The target is a lecithin retinol acyltransferase family protein from an unclassified Pseudoalteromonas.

Target sequence: MIGLIHQLDKFERKCVKPVIGSVVYCDLFSNLASHSGIYIGSNQIVHLNGKGQVEMVSPERFTAGTTASTIHVSCCGEKPVGSNIASNRAKKKLNTSRKYNLLFDNCHQFVAGCLTGDFDGNANNFLWILEMTMEEQINFNNWRPWRF

Starting minibinder: MASIEEIFEELLDYAENEDDAAFLKEFLKKLREFNTKDFSEDEIKDMLTRAVIEARKRAKGKNLSPEEQAEIFAEVLIEVIKER

Computed backbone of the complex, before any changes:
Amino acid sequence: MIGLIHQLDKFERKCVKPVIGSVVYCDLFSNLASHSGIYIGSNQIVHLNGKGQVEMVSPERFTAGTTASTIHVSCCGEKPVGSNIASNRAKKKLNTSRKYNLLFDNCHQFVAGCLTGDFDGNANNFLWILEMTMEEQINFNNWRPWRF
Amino acid sequence: MASIEEIFEELLDYAENEDDAAFLKEFLKKLREFNTKDFSEDEIKDMLTRAVIEARKRAKGKNLSPEEQAEIFAEVLIEVIKER
Repeated sequence: MIGLIHQLDKFERKCVKPVIGSVVYCDLFSNLASHSGIYIGSNQIVHLNGKGQVEMVSPERFTAGTTASTIHVSCCGEKPVGSNIASNRAKKKLNTSRKYNLLFDNCHQFVAGCLTGDFDGNANNFLWILEMTMEEQINFNNWRPWRF
Repeated sequence: MASIEEIFEELLDYAENEDDAAFLKEFLKKLREFNTKDFSEDEIKDMLTRAVIEARKRAKGKNLSPEEQAEIFAEVLIEVIKER
């Protein structure tokens, strides 16, 4: 039920555009399996892809190959939030590689590293764990859809 | 209520490299031997959170194959399920 209510709420919620350093995510096929990245401005997202490469992509490429029809943006209330420091860390990691592992070293762990500066730190392998880090780092309290 | 097996079976379709596919195939093999039941979404989140924290601790500093990583994660997850 919580997942269904969340999805209905996302559809009807006020759309926002991300700000520099916002965390963004899309669902792969359910809210238990998702993909995240850092918005760096100019309609570009930095993420760790499934091949272990840190790359910059458009919103369309970010959602390619998923069932997702929308991207969700980190917000506090109705305002998108982000971290300029996280954006800078993400850009500094462009074109580097990490050993990608869906459960041990994945896209969410990369985003947590951008937020905290510690890329090998505590587990952040699932979106709901990453959200706790986001609450601490960028005053996050909800997601809102982005009409990209 | 959802099936952990079904979630990871579908996730296998999203594997973009052979190591992730090997991980998921071995993980599913171990999980099927245990015969899990369905759980609520919140239960799955809690169990997966506990399992990933412990599995990462056990795997730290080791040079493990994808299959060895999967075996550890499956063993820990099964332990977490049994404790409920």

All structures and binding effects here are predictions from modelled interfaces, not measurements.

## Design 1: E41N and A55R

The starting binder is our first reference. In its helix 3, E41 hydrogen-bonds to target N31 and A55 rests against target F104. With E41N and A55R, the binder should bind less avidly than the reference.

The shorter N41 only grazes target N31, while R55 keeps the F104 contact. Binder E16 and N17 also lose their hydrogen bonds to the backbone of target G50, so weakened polar anchoring is a plausible cause.

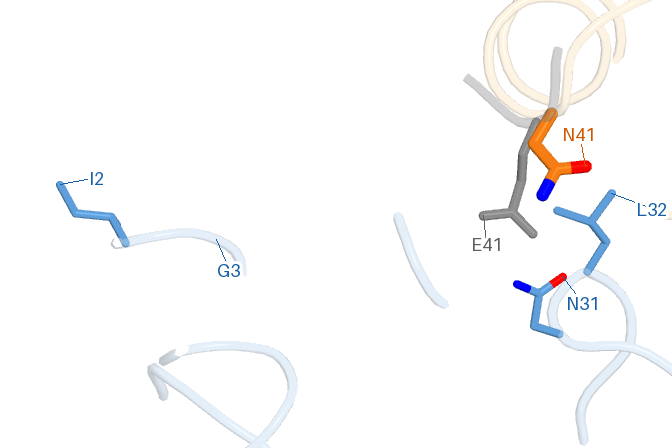
E41N near target N31 and L32, with the old side chain gray, the new one orange and target residues blue. Dashes in these pictures mark polar contacts in a single prediction; a bond that most other predictions lack is treated as absent in the text.

## Design 2: E10G and R56M

E10, in helix 1, lies against target F29. R56, in helix 3, touches target F104 and A123 and hydrogen-bonds to the backbone of F104 and G121. The predicted outcome of E10G with R56M is a gain of affinity.

G10 all but leaves F29. M56 gives up the hydrogen bonds but stays against F104 and A123, and binder V52 now reaches F104 too. Removing charges beside aromatic rings may help, though either replacement could be responsible. This design becomes the reference.

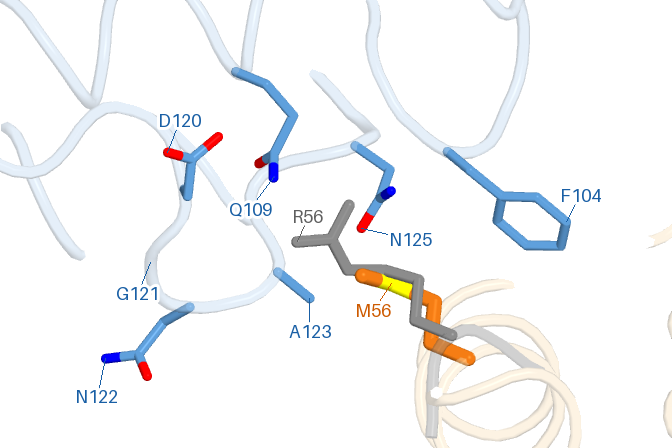
R56M with target F104, G121 and A123.

## Design 3: A2L, F23Q and I44V

A2, near the binder's N terminus, skims target L32, which I44 in helix 3 contacts more fully. F23, in helix 2, meets target L103. In the calculations, A2L, F23Q and I44V together fall far short of the reference.

L2 and V44 both contact target L32, and Q23 trades nonpolar contact for a hydrogen bond to target N101. Binder E16 and N17 lose their bonds to target G50, which may contribute, but the contacts do not single out a replacement.

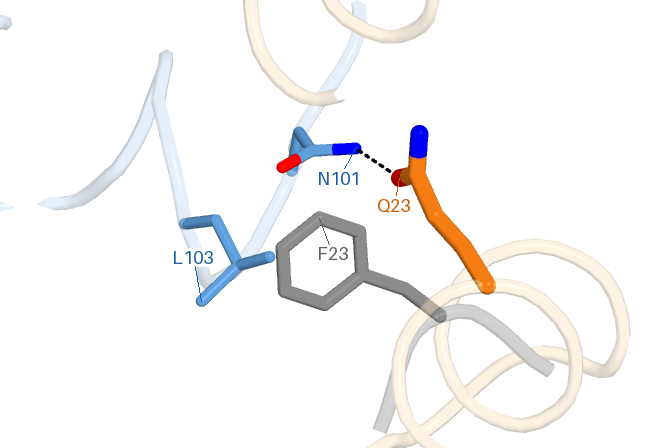
F23Q with target N101 and L103.

## Design 4: V52T and A59M

In helix 3, V52 sits among target L103, F104, N125 and F126, while A59 has no lasting partner. The calculations indicate that V52T with A59M is roughly neutral toward complex formation.

T52 keeps only target F104 and N125. M59 and binder F73 reach F104 as binder A55 and Q69 leave it, so gains and losses around this ring may cancel. The reference stays.

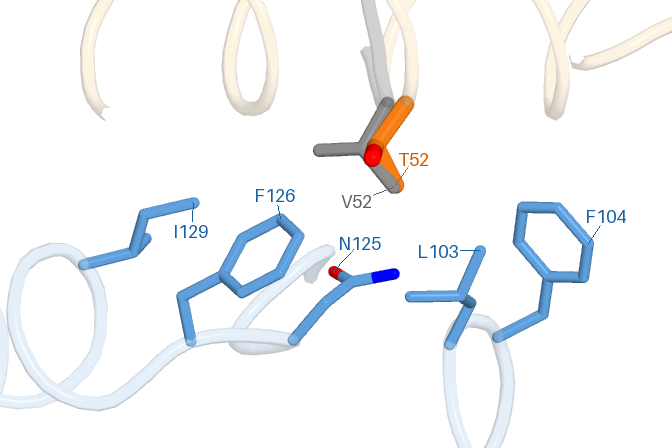
V52T with target L103, F104, N125 and F126.

## Design 5: F23Q, V52T and E83Q

F23Q and V52T now appear together, replacing the residues that meet target L103 and, for V52, also F104, N125 and F126. They are joined by E83Q in helix 4, away from the interface. For binding, the set is predicted to be beneficial.

Q23 hydrogen-bonds to target N101, as binder D20 now does. T52 hydrogen-bonds to target N125 and touches F104 and I129, while Q83 stays clear. Pairing with the target's asparagines may explain the gain, but designs 3 and 4 show that neither F23Q nor V52T guarantees one. This is the new reference.

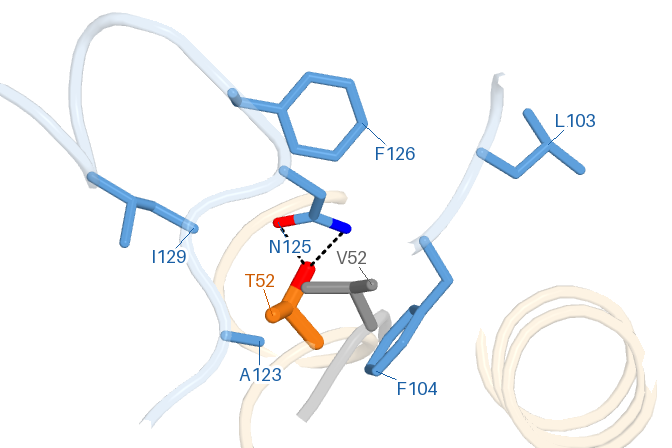
V52T with target F104, N125 and I129.

## Design 6: Y14A and Q23P

Y14, in helix 1, lies against target L28 and F29 and hydrogen-bonds to the backbone of L28 and G65. Q23 bonds to target N101. Once Y14A and Q23P are in the sequence, affinity is expected to be much lower.

A14 has no steady partner, P23 hardly reaches the target, and binder D20 loses its bonds to target N101 and L102. Proline lacks a backbone NH and may distort helix 2, so two separate anchors probably suffer.

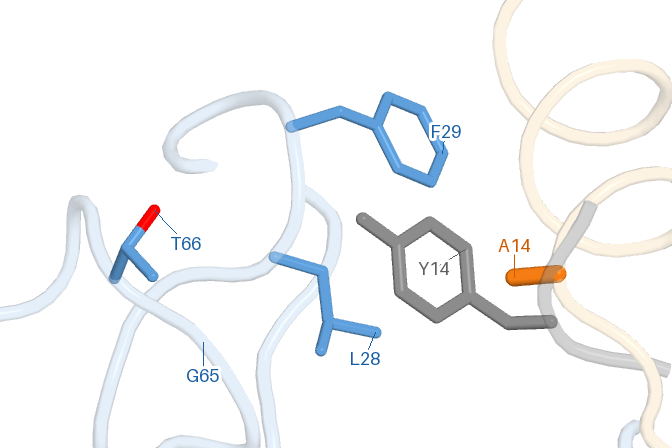
Y14A with target L28, F29 and G65.

## Design 7: Y14L and T52N

Y14L replaces the same tyrosine at the target's L28 loop. T52N replaces the threonine that bonds to target N125 and touches F104 and I129. This binder should bind far less avidly than the reference.

L14 retains contact with target L28 and F29 but has no hydroxyl for hydrogen bonding. N52 keeps only target I129. Nonpolar bulk seems insufficient at 14, and polarity alone insufficient at 52, although the two effects cannot be separated.

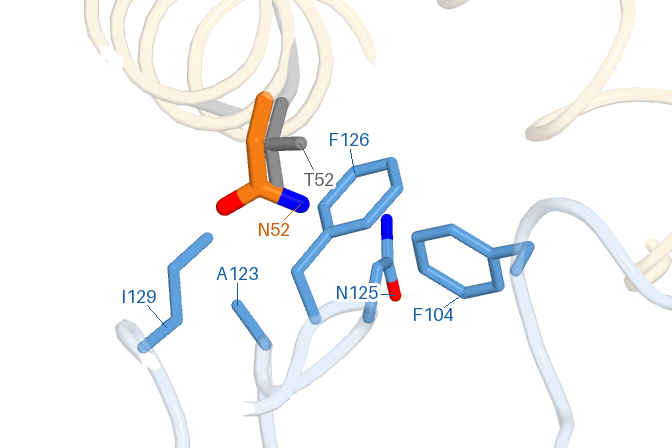
T52N with target F104, N125 and I129.

## Design 8: I7V, Q69M and A70G

I7, in helix 1, contacts target L32. In helix 4, Q69 meets target F104 and A70 meets target L103. The prediction for I7V, Q69M and A70G is a gain of affinity.

V7 keeps L32, M69 keeps F104, and G70 makes only glancing contact. Binder Q23 and F73 gain target L103, and M56 gains F104, although binder E67 loses a salt bridge to target K99. Methionine and a smaller neighbour may let the helices settle around this hydrophobic pair. All three replacements enter the reference.

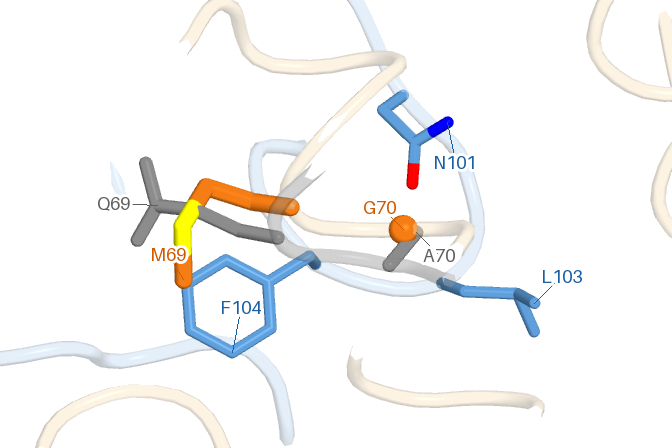
Q69M and A70G with target N101, L103 and F104.

## Design 9: T49K and A55I

In helix 3, T49 hydrogen-bonds to target W128 and A55 touches target F104. In the model, T49K with A55I underperforms the reference by a wide margin.

K49 loses the bond, as expected of a side chain that cannot accept one from the indole NH. I55 still meets F104, but binder T52 no longer does, suggesting that extra bulk displaces a neighbour.

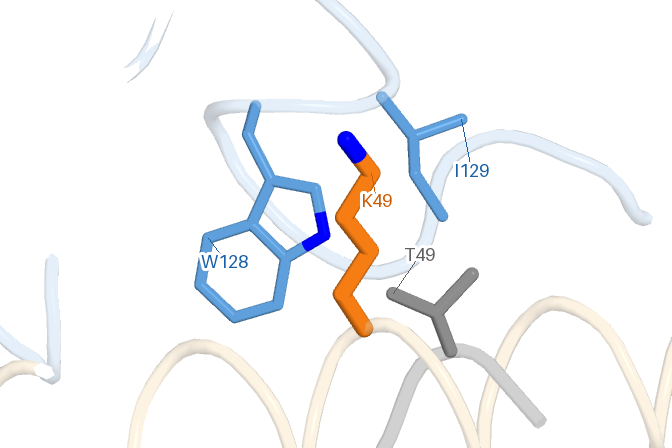
T49K with target W128 and I129.

## Design 10: Y14D and E41D

Y14 bonds to the backbone of target L28 and G65, and E41 bonds to target N31. The calculations indicate that Y14D with E41D strongly disfavors complex formation.

D14 stays against target L28 and F29 without those bonds, placing a charge beside nonpolar groups, and binder L11 loses F29. D41 leaves N31 for target M1. Both aspartates are probably too short to reach the original partners.

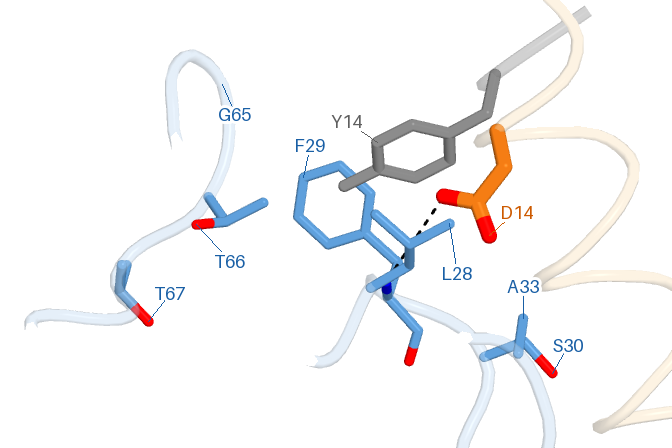
Y14D with target L28, F29 and G65.

## Design 11: E41D and L48N

E41D again replaces the partner of target N31, now alongside L48N in helix 3, where leucine lies against target F126 and W128. The pair is predicted to be harmful to binding.

D41 touches target L32 without bonding to N31, and N48 retains only F126. A small polar amide probably covers two aromatic rings poorly. The milder loss than in design 10 hints that Y14D contributes substantially there.

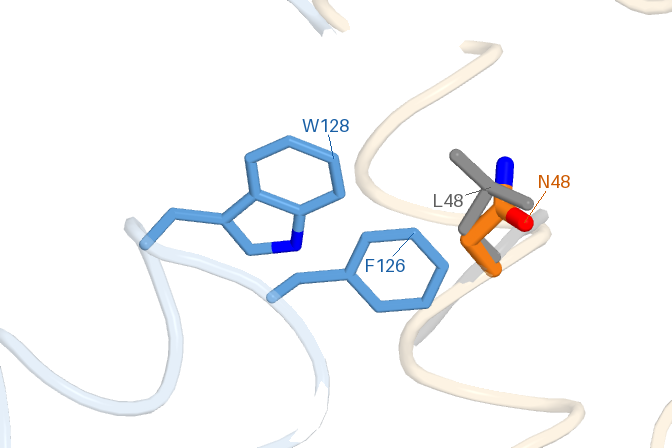
L48N with target F126 and W128.

## Design 12: D20N, E41R and P66E

D20, in helix 2, hydrogen-bonds to target N101 and the L102 backbone. E41 bonds to target N31, and P66, in helix 4, touches target K99 and D105. With D20N, E41R and P66E, expected affinity is much lower.

N20 shifts to target Y100 and loses its bonds, perhaps because an amide accepts them less well than a carboxylate. R41 bonds to the backbone of target S30, while E66 keeps proline's partners and adds a backbone bond to target N101. Binder L11 and Y14 both lose target F29, so the disturbance appears widespread.

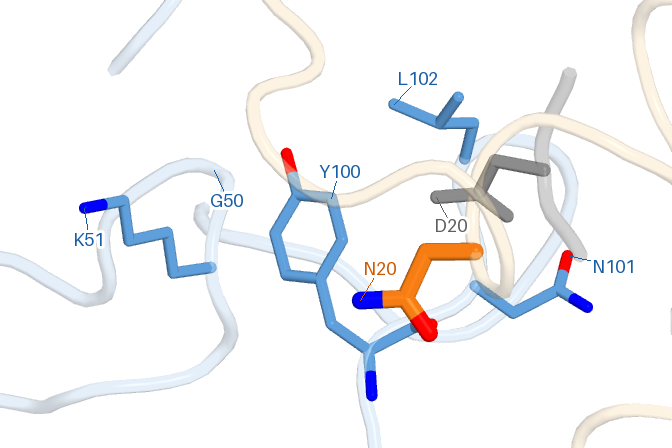
D20N with target Y100, N101 and L102.

## Design 13: E6I, Q23S and I44D

E6, in helix 1, only brushes target F29. Q23 bonds to target N101 and touches L103, and I44 contacts target L32. With E6I, Q23S and I44D, the binder should bind much less avidly than the reference.

I6 remains peripheral. S23 appears too short to reach either partner, and D44 presses a carboxylate against the leucine. The lost bond and the likely cost of stripping water from a charge could both matter.

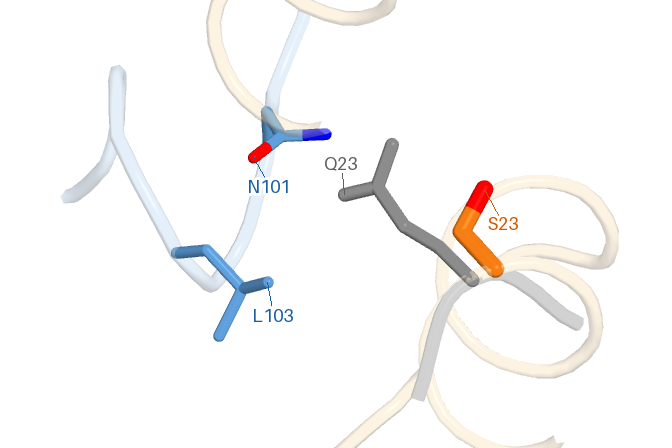
Q23S with target N101 and L103.

## Design 14: E16K, P66L and G70D

E16, in the loop after helix 1, touches target G50. P66 meets target K99 and D105, and G70 sits just off target N101, L103 and F104. The predicted result of E16K, P66L and G70D is a large loss of affinity.

K16 keeps G50, L66 adds N101 and F104, and D70 hydrogen-bonds to N101. Binder D19 and E67 even form salt bridges to K99. However, binder D20 loses its N101 bond, N17 its G50 bond and F8 its L103 contact. The new interactions seem to displace more valuable ones.

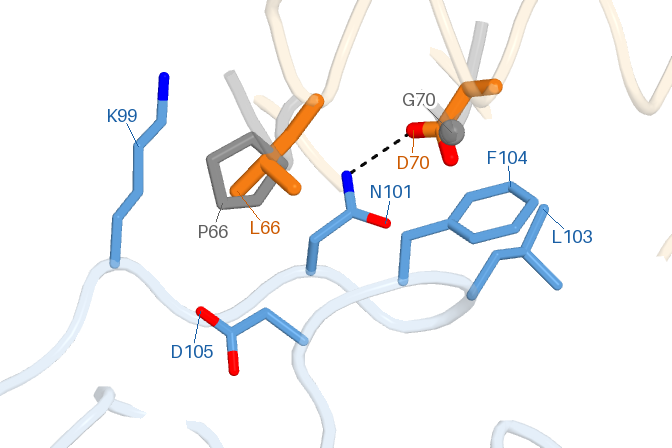
P66L and G70D with target K99, N101, F104 and D105.

## Design 15: D20W, P66R and M69W

D20 bonds to target N101 and L102, P66 touches target K99 and D105, and M69 lies against target F104. Computationally, the set D20W, P66R and M69W ranks far below the reference.

W20 contacts target Y100, F104 and D105 without aspartate's bonds. R66 bonds to the backbone of target G121 but approaches the like-charged R98, and W69 moves to target N122. Binder T52 loses contact with F104 and N125, suggesting that the bulky residues force a different fit.

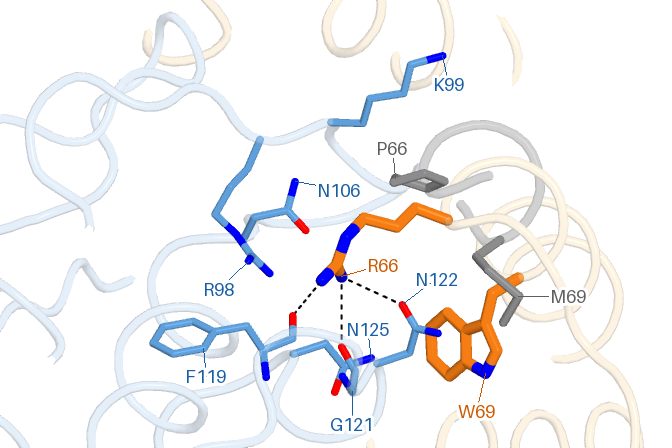
P66R and M69W with target R98, K99, G121 and N122.

## Design 16: E6G and L48F

E6 is at the fringe of target F29, and L48 lies against target F126 and W128. The calculations indicate that E6G with L48F is about neutral toward complex formation.

G6 stays marginal, F48 keeps both aromatic partners, and the backbone of binder K45 gains a hydrogen bond to W128. Read with design 11, this suggests that position 48 needs hydrophobic surface more than a particular shape. The reference is unchanged.

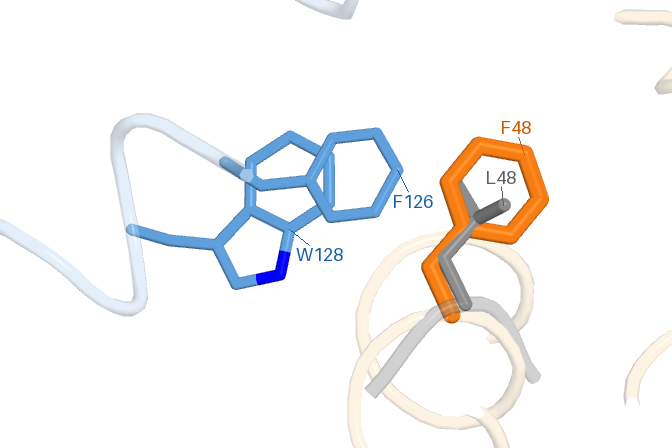
L48F with target F126 and W128.

## What the target wants

Design 8 is the best overall, with a confidently modelled interface and predicted binding far better than the start. It carries I7V, E10G, F23Q, V52T, R56M, Q69M, A70G and E83Q.

Final sequence: MASIEEVFEGLLDYAENEDDAAQLKEFLKKLREFNTKDFSEDEIKDMLTRATIEAMKRAKGKNLSPEEMGEIFAEVLIEVIKQR

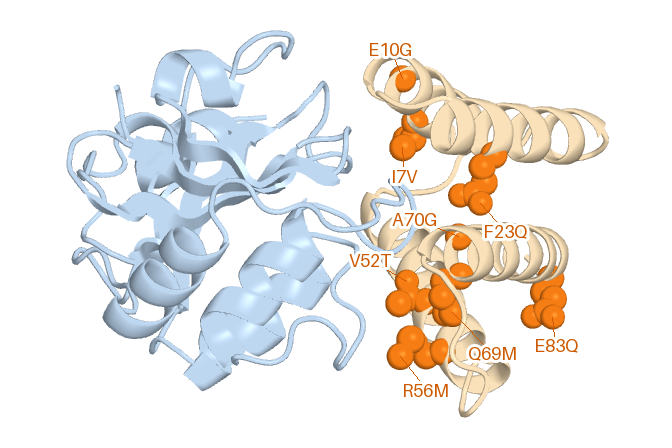
The final complex, with the target pale blue, the binder pale orange and side chains that differ from the start as orange spheres.

The predictions favor nonpolar cover for the target's hydrophobic loop residues. Binder V7, L11 and I44 cover the F29 and L32 region, while F8, L24, M56, M69 and F73 gather around target L103 and F104. Leucine or phenylalanine at binder position 48 suits target F126 and W128, and small residues seem to fit at binder positions 55 and 70.

They also favor polar groups of the right reach: binder Y14 for the backbone of target L28 and G65, N17 for G50, D20 and Q23 for the N101 loop, E41 for N31, T49 for W128 and T52 for N125. Every design that replaces Y14, D20 or E41 is predicted to bind worse, though always with other replacements present.

The predictions argue against shortening these hydrogen-bonding side chains, putting proline in helix 2, setting a charge against target L32, or crowding target F104 and its neighbours with bulky residues.